Client: The target is a DUF86 domain-containing protein, or possibly one domain of it: MYLDDILEAITKIQGYTEGMNMQSFSASSLVIDAVIRNIEVIGEAAKNLPEEIKEHHPEVPWSQIIGTRNKVVHQYFGVDLDIIWHTLQEELPIFYGQVKQIRSKFTG

The starting design is a 93-residue minibinder: SNEESELRKILWEILSIILNGELSLESVVDIIKELMKIVGDPEAQRKLEKMMSELKREYEENGGDYAVLIEFLRKVFKVVLEILRELREKEEQ

Co-folded model of the target and the binder:
Amino acid sequence: MYLDDILEAITKIQGYTEGMNMQSFSASSLVIDAVIRNIEVIGEAAKNLPEEIKEHHPEVPWSQIIGTRNKVVHQYFGVDLDIIWHTLQEELPIFYGQVKQIRSKFTG
Amino acid sequence: SNEESELRKILWEILSIILNGELSLESVVDIIKELMKIVGDPEAQRKLEKMMSELKREYEENGGDYAVLIEFLRKVFKVVLEILRELREKEEQ
């Protein structure tokens, strides 16, 4: 289920970055690569969600999240790690909660 | 709120532009214009118009240097975060 893929990818990102700050994140190319790969997973899974689900949850920025599925991001010239880091810290918990609420409608 | 939801769209759009290497004068100007449509406060509108003018001027003066685009994208990003924080604090009152 693509909702589970999103939840798992967010959990992985949060686990990889646990205990880090902006400085330690920017210094770890391995963690940066793992985080960006999981952002791609999120974008791809969101694209594959049924349109009905996305239409019922317009509070989620689906189009913009889907836009993060760029498979050529392995080159980081010009990438602003500040923006990536702050978005992960501020937005992923909110998005996780939104997806978790949507997911719960299908387990009952 | 609808304003909060629209602001969060801008945050994810900024992230998408960065990750896809789609940073350009046009994409940053478009982000600023989108933010101007969301904020209703005339003083905020004026500050964003000034920021857009400064972006265009500095970008041209520096020969289209990507560093200018990143600098202004960061400025817009911080404005969005500040507005979001203020909105959430008011909702908690």
């Amino acid at each position: 289920m693509y909702l589970d893929d999103i939840l798992e990818a967010i959990t992985k990102i949060q686990g990889y970055t646990e205990g880090m700050n902006m400085q330690s994140f920017s210094a770890s190319s391995l963690v940066i690569d793992a985080v960006i790969r999981n952002i791609e997973v999120i974008g791809e899974a969101a694209k594959n969600l049924p349109e009905e689900i996305k239409e019922h949850h317009p509070e989620v920025p689906w189009s913009q999240i889907i836009g993060t599925r760029n498979k050529v991001v392995h080159q980081y010239f010009g990438v602003d790690l500040d923006i990536i880091w702050h978005t992960l810290q501020e937005e992923l918990p909110i998005f996780y909660g939104q997806v978790k609420q949507i997911r719960s409608k299908f387990t009952g | 709120s609808n304003e909060e939801s629209e602001l969060r769209k801008i945050l994810w759009e900024i992230l998408s532009i960065i990750l896809n290497g789609e940073l350009s004068l046009e994409s940053v100007v478009d982000i600023i214009k989108e933010l101007m449509k969301i904020v209703g406060d005339p003083e905020a509108q004026r500050k964003l118009e000034k920021m857009m003018s400064e972006l265009k001027r500095e970008y041209e003066e520096n020969g289209g240097d990507y560093a200018v685009l990143i600098e202004f994208l960061r400025k817009v990003f911080k404005v969005v975060l500040e507005i979001l924080r203020e909105l959430r604090e008011k909702e908690e009152q």

Where do they meet?

Consultant: Binder helices 1 and 4 lie against a target surface that includes I65, T68, I83, I84 and T87, the loop residues N70, V79 and D80, and the acidic E90 and E91. All structures and effects here are computed predictions, judged at the interface, rather than measurements. Each mutant is compared with the incumbent, the best design so far.

Client: What comes of R to K at position 8 with L to I at position 15, both in helix 1?

Consultant: The predicted effect is negative. Binder R8 forms a salt bridge with target E91, which the shorter lysine only grazes. At 15, isoleucine keeps target I84 and T87 but trades T68 for I83. Either edit could be responsible, and the starting design stays.

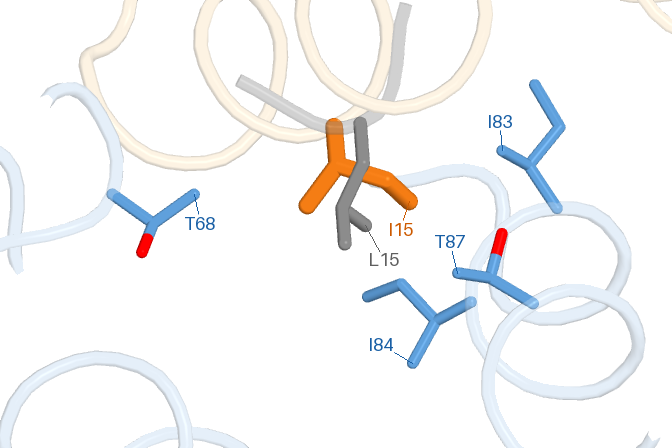
L to I at position 15 near target T68, I83, I84 and T87, with the old side chain gray, the new one orange and target residues blue. Each close-up shows one of several predicted models, with close polar atoms joined by dashes; the description keeps to bonds found in a majority of the models.

Client: And W to H at position 12 with S to Y at position 16?

Consultant: That mutant is predicted to bind much worse. Binder W12 spreads across target P61, Q64, I65, T68, E91 and L92. The smaller histidine hydrogen-bonds to E91 but lets go of I65, T68 and L92. Tyrosine forfeits the hydrogen bond from binder S16 to the target's G67 backbone. Both losses plausibly contribute.

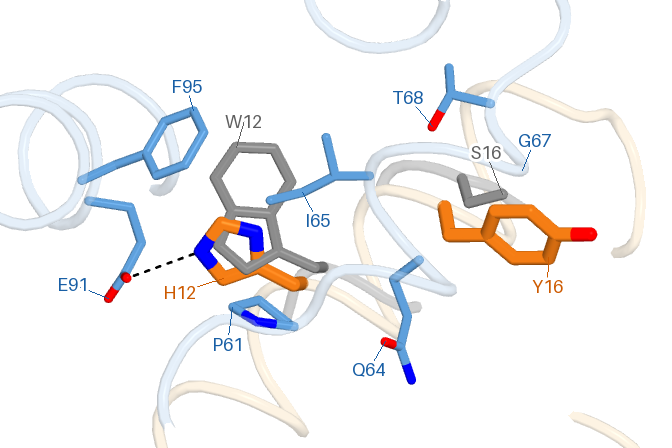
W to H at position 12 and S to Y at position 16, with target P61, Q64, I65, G67, T68 and E91.

Client: How about W to I at position 12 with I to Y at position 14?

Consultant: The predicted effect is strongly negative, and the binder can no longer be placed reliably. Isoleucine probably cannot cover the tryptophan's footprint, while tyrosine may crowd target I83, where binder I14 rests. Neither idea can be checked without a dependable structure.

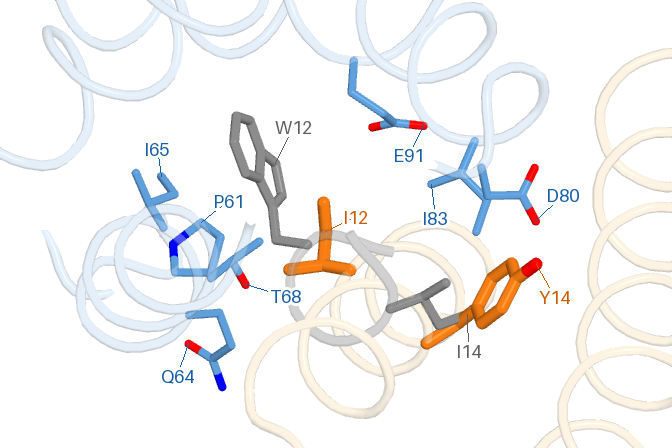
W to I at position 12 and I to Y at position 14, with target P61, Q64, I65, T68, I83 and E91.

Client: What does L to E at position 84 do, in helix 4?

Consultant: The predicted effect is neutral, so the incumbent stands. Binder L84 has no consistent target partner. Glutamate brings a like charge near target E91, apparently at little cost.

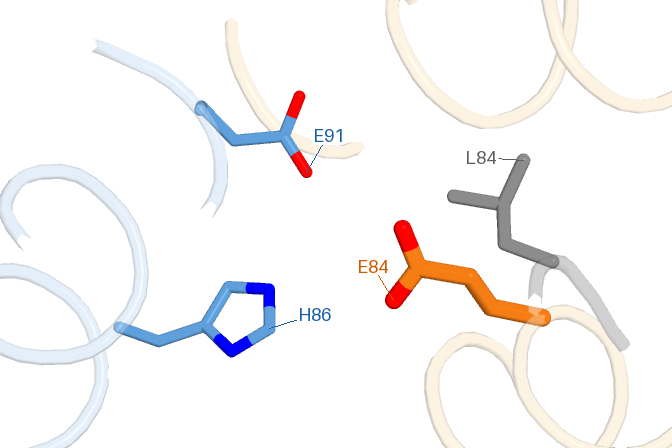
L to E at position 84, with target H86 and E91.

Client: Back in helix 1, L to Y at position 19?

Consultant: It is predicted to destabilize the complex. Binder L19 nestles against target I39, T68 and I84. Tyrosine reaches I36 but leaves I84, and binder I14, L15 and I18 lose contacts with target I83 or I84. The larger ring seems to nudge the helix away from that hydrophobic patch.

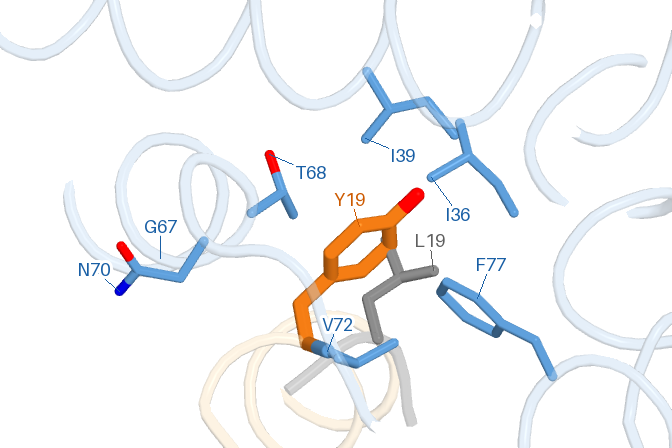
L to Y at position 19, with target I36, I39 and T68.

Client: And L to K at position 19?

Consultant: This is predicted to bind much worse, with no trustworthy arrangement of the complex. Burying a charge among the target's isoleucines would be costly. Taken with tyrosine, it suggests the spot suits a nonpolar side chain of moderate size.

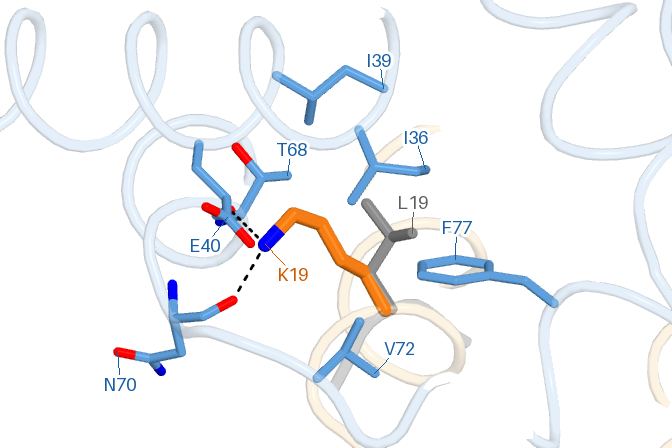
L to K at position 19, with target I36, I39, E40 and T68.

Client: What about K to L at position 9?

Consultant: The predicted effect is negative. Leucine touches target P61 and Q64 just as lysine does, but nearby binder W12 loses target Q64 and L92. The branched side chain may disturb how the tryptophan sits.

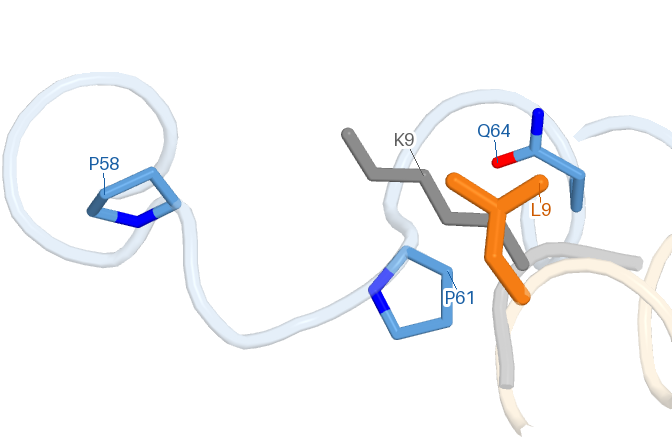
K to L at position 9, with target P58, P61 and Q64.

Client: How does R to E at position 88 fare, in helix 4?

Consultant: It is predicted to bind about as well, and is not kept. In this incumbent, binder R88 only brushes target I94, and glutamate finds no lasting partner, so there seems little to lose.

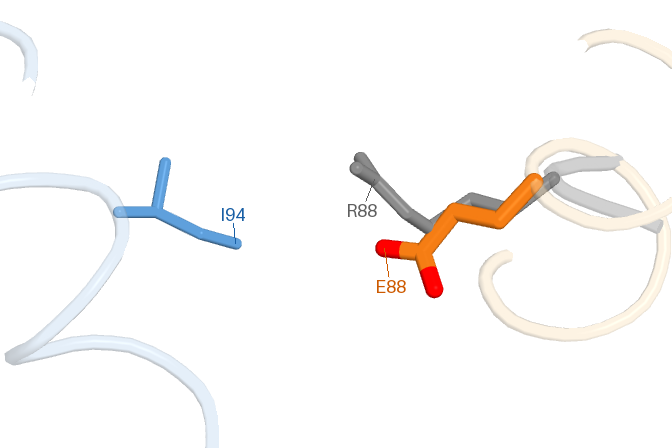
R to E at position 88, with target I94.

Client: Suppose we combine K to N at position 9 with N to I at position 20?

Consultant: The pair is predicted to bind worse. Asparagine at 9 keeps target P61 but not Q64. Binder N20 hydrogen-bonds to target N70 and the G67 backbone, which an isoleucine side chain cannot do. That is a plausible cause, though the edits are not separated.

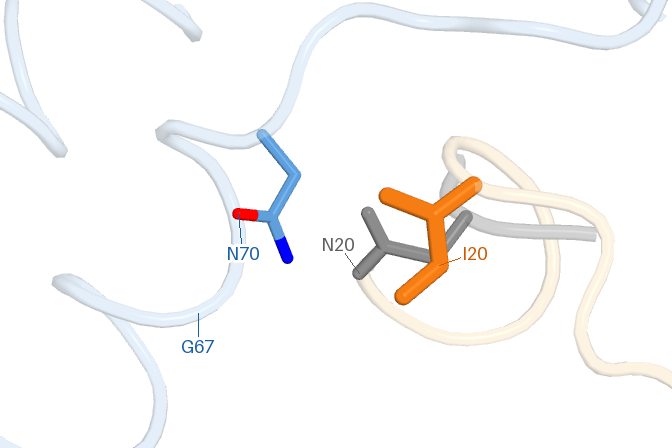
N to I at position 20, with target G67 and N70.

Client: And S to D at position 16 with R to K at position 74?

Consultant: Together they are predicted to destabilize the complex. Lysine preserves the salt bridge from helix 4 to target D80. Aspartate still touches target G67 but loses the backbone hydrogen bond, perhaps because it lacks serine's donor hydroxyl. That is the visible loss, although lysine may share the blame.

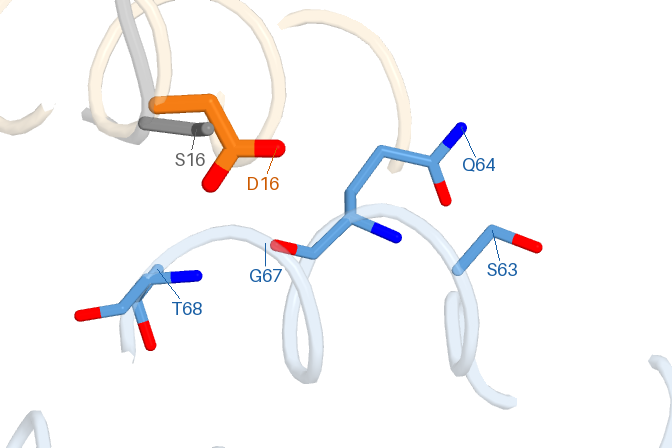
S to D at position 16, with target S63, Q64, G67 and T68.

Client: What does W to D at position 12 do?

Consultant: It is predicted to destabilize the complex severely, leaving no credible binding position. A small acid replaces a broad ring, over largely nonpolar target surface and close to target E91. This edit comes alone, so it is the clearest evidence that binder W12 matters.

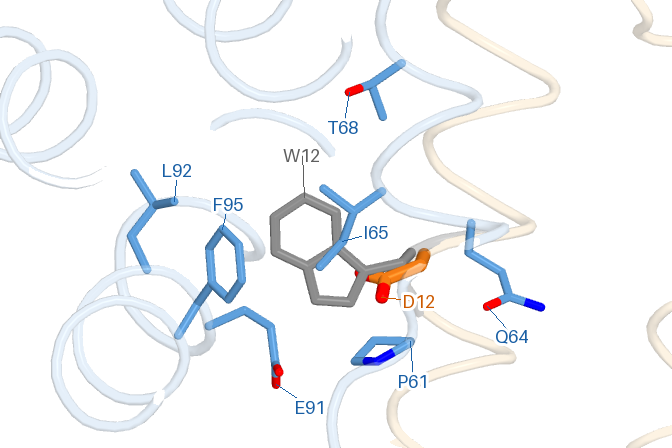
W to D at position 12, overlaid on the incumbent's pose, with target P61, Q64, I65, T68, E91 and L92.

Client: Next door, E to P at position 13?

Consultant: The mutant is predicted to bind worse. Proline sits closer against target Q64 than glutamate does, but binder K9 loses Q64 and binder W12 loses target L92. Lacking a backbone NH, proline probably distorts helix 1.

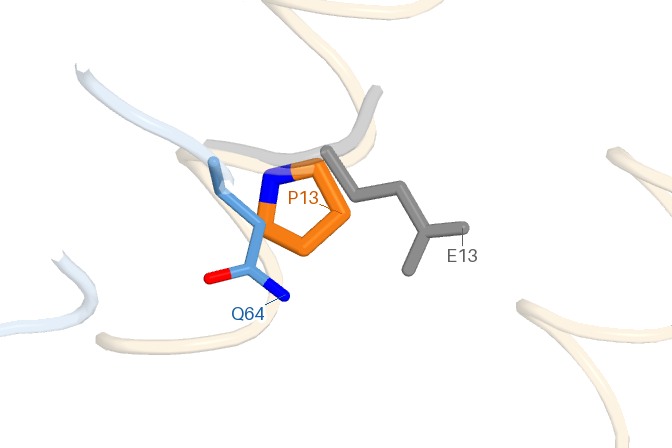
E to P at position 13, with target Q64.

Client: What about I to N at position 18, also in helix 1?

Consultant: The predicted effect is strongly positive, and this mutant becomes the incumbent. Binder I18 makes nonpolar contact with target V79 and I83. Asparagine keeps I83 and hydrogen-bonds to the backbone of target D80, so its amide seems to suit the loop bordering the hydrophobic patch. Farther away, binder R8 gains hydrogen bonds to target Q98 and the E59 backbone, which may outweigh a few nonpolar contacts lost elsewhere.

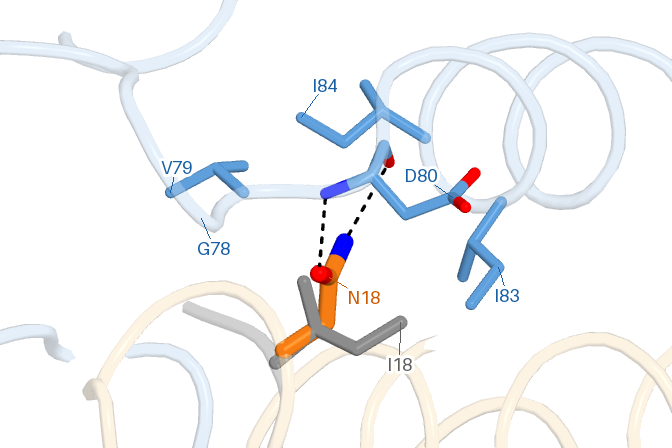
I to N at position 18, with target V79, D80 and I83.

Client: On that design, R to K at position 88?

Consultant: It is predicted to bind worse. Binder R88 now forms salt bridges with target E90 and E91, which lysine does not maintain, and binder R8 loses its new hydrogen bonds. Glutamate's earlier neutrality suggests that this arginine counts only when positioned to reach those acids.

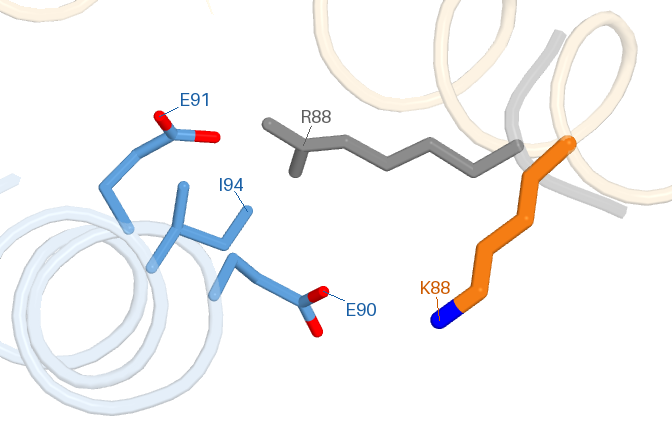
R to K at position 88, with target E90, E91 and I94.

Client: And N to F at position 20 with R to S at position 85?

Consultant: The predicted effect is strongly negative. Phenylalanine lies against target E40, T68 and N70 but gives up the hydrogen bond to the G67 backbone. In helix 4, serine loses the salt bridge from binder R85 to target E90. Each edit removes a polar link, and their shares are unknown.

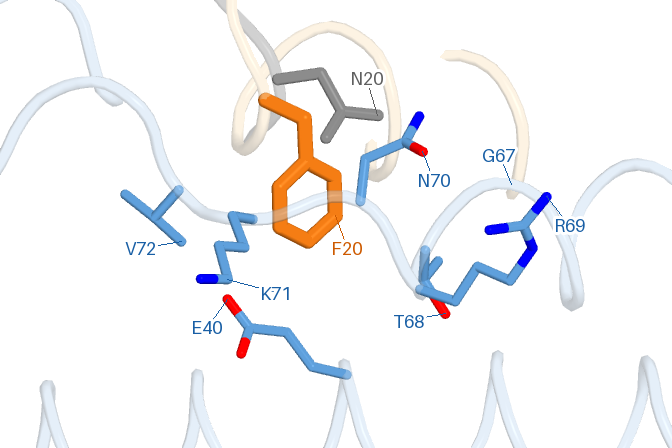
N to F at position 20, with target E40, G67, T68 and N70.

Client: How about G to N at position 21 with K to H at position 78?

Consultant: These are predicted to stabilize the complex, and both join the incumbent. Neither original residue has a steady target contact. The asparagine, in a binder loop, just skims target F77 and G78. The histidine, in helix 4, hydrogen-bonds to target D82 and rests against H86. That looks like the larger contribution, but neither edit appears alone.

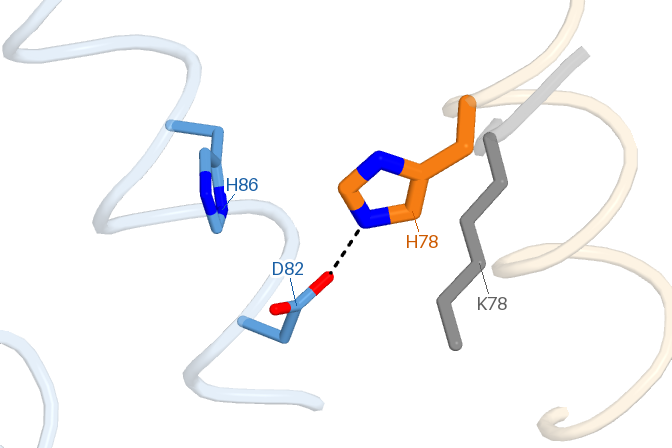
K to H at position 78, with target D82 and H86.

Client: Further along helix 4, L to F at position 81?

Consultant: It is predicted to destabilize the complex. Binder L81 touches target H86 and E90, whereas phenylalanine keeps only E90, and binder L11 loses target E91. The rigid ring probably fits the space less well.

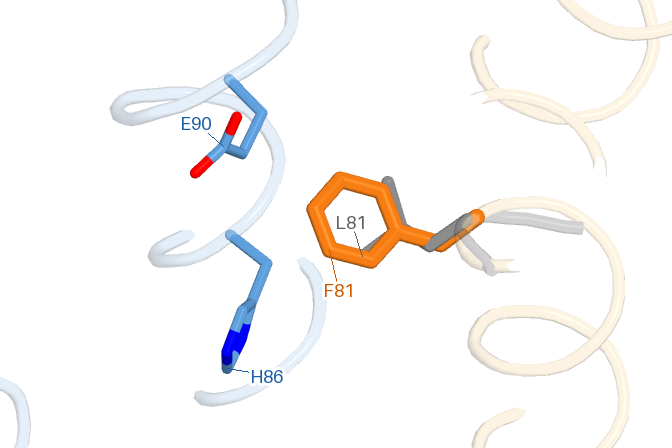
L to F at position 81, with target H86 and E90.

Client: And E to A at position 13 with R to Q at position 74?

Consultant: That mutant is predicted to bind far worse. Alanine, like glutamate, hardly reaches target Q64. Glutamine keeps target D82 but reduces the salt bridge with D80 to a hydrogen bond. Losing that charge pair is the likelier cause, though alanine cannot be cleared.

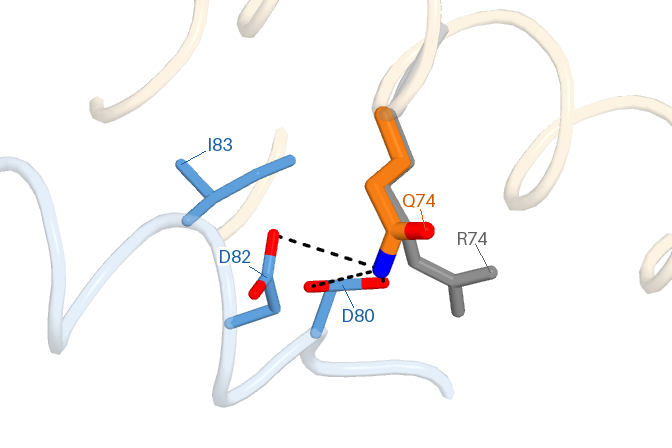
R to Q at position 74, with target D80, D82 and I83.

Client: Which design comes out best overall?

Consultant: The one with I to N at position 18, G to N at position 21 and K to H at position 78. It is predicted to bind much better than the start, with a confidently modelled interface.

Its sequence is: SNEESELRKILWEILSINLNNELSLESVVDIIKELMKIVGDPEAQRKLEKMMSELKREYEENGGDYAVLIEFLRKVFHVVLEILRELREKEEQ

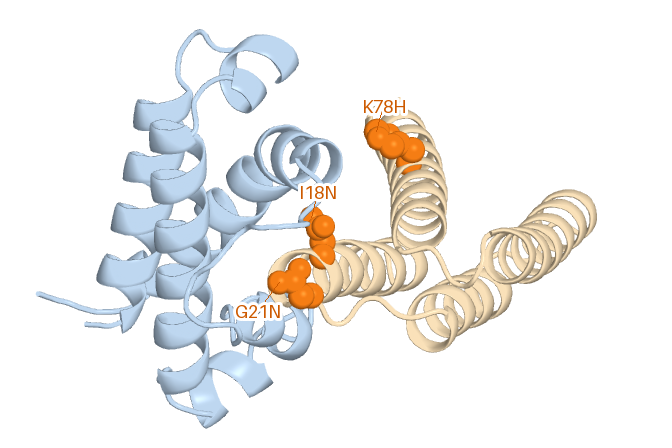
The whole final complex, with the target pale blue, the binder pale orange and side chains that differ from the start as orange spheres.

Client: So what does this target want from a binder?

Consultant: The predictions favor a hydrophobic center with polar links around it. On binder helix 1, that means tryptophan at 12 over target P61, I65 and T68, leucine at 19 by I84, and probably leucine at 15. They favor asparagine at 18 for the target's D80 backbone and, on evidence from paired edits, serine at 16 and asparagine at 20 for its G67 backbone.

Around the rim, they favor binder arginines facing target acids: 88 and probably 8 toward E91, and probably 74 toward D80 and 85 toward E90. Lysine at 9, leucine at 81 and histidine at 78, alongside asparagine at 21, complete the picture.

They disfavor shrinking binder W12, putting a charge at 12 or 19, aromatic rings at 19 or 81, and proline within helix 1. They also warn against trading hydrogen bonds for bulk, or assuming that lysine can stand in for arginine.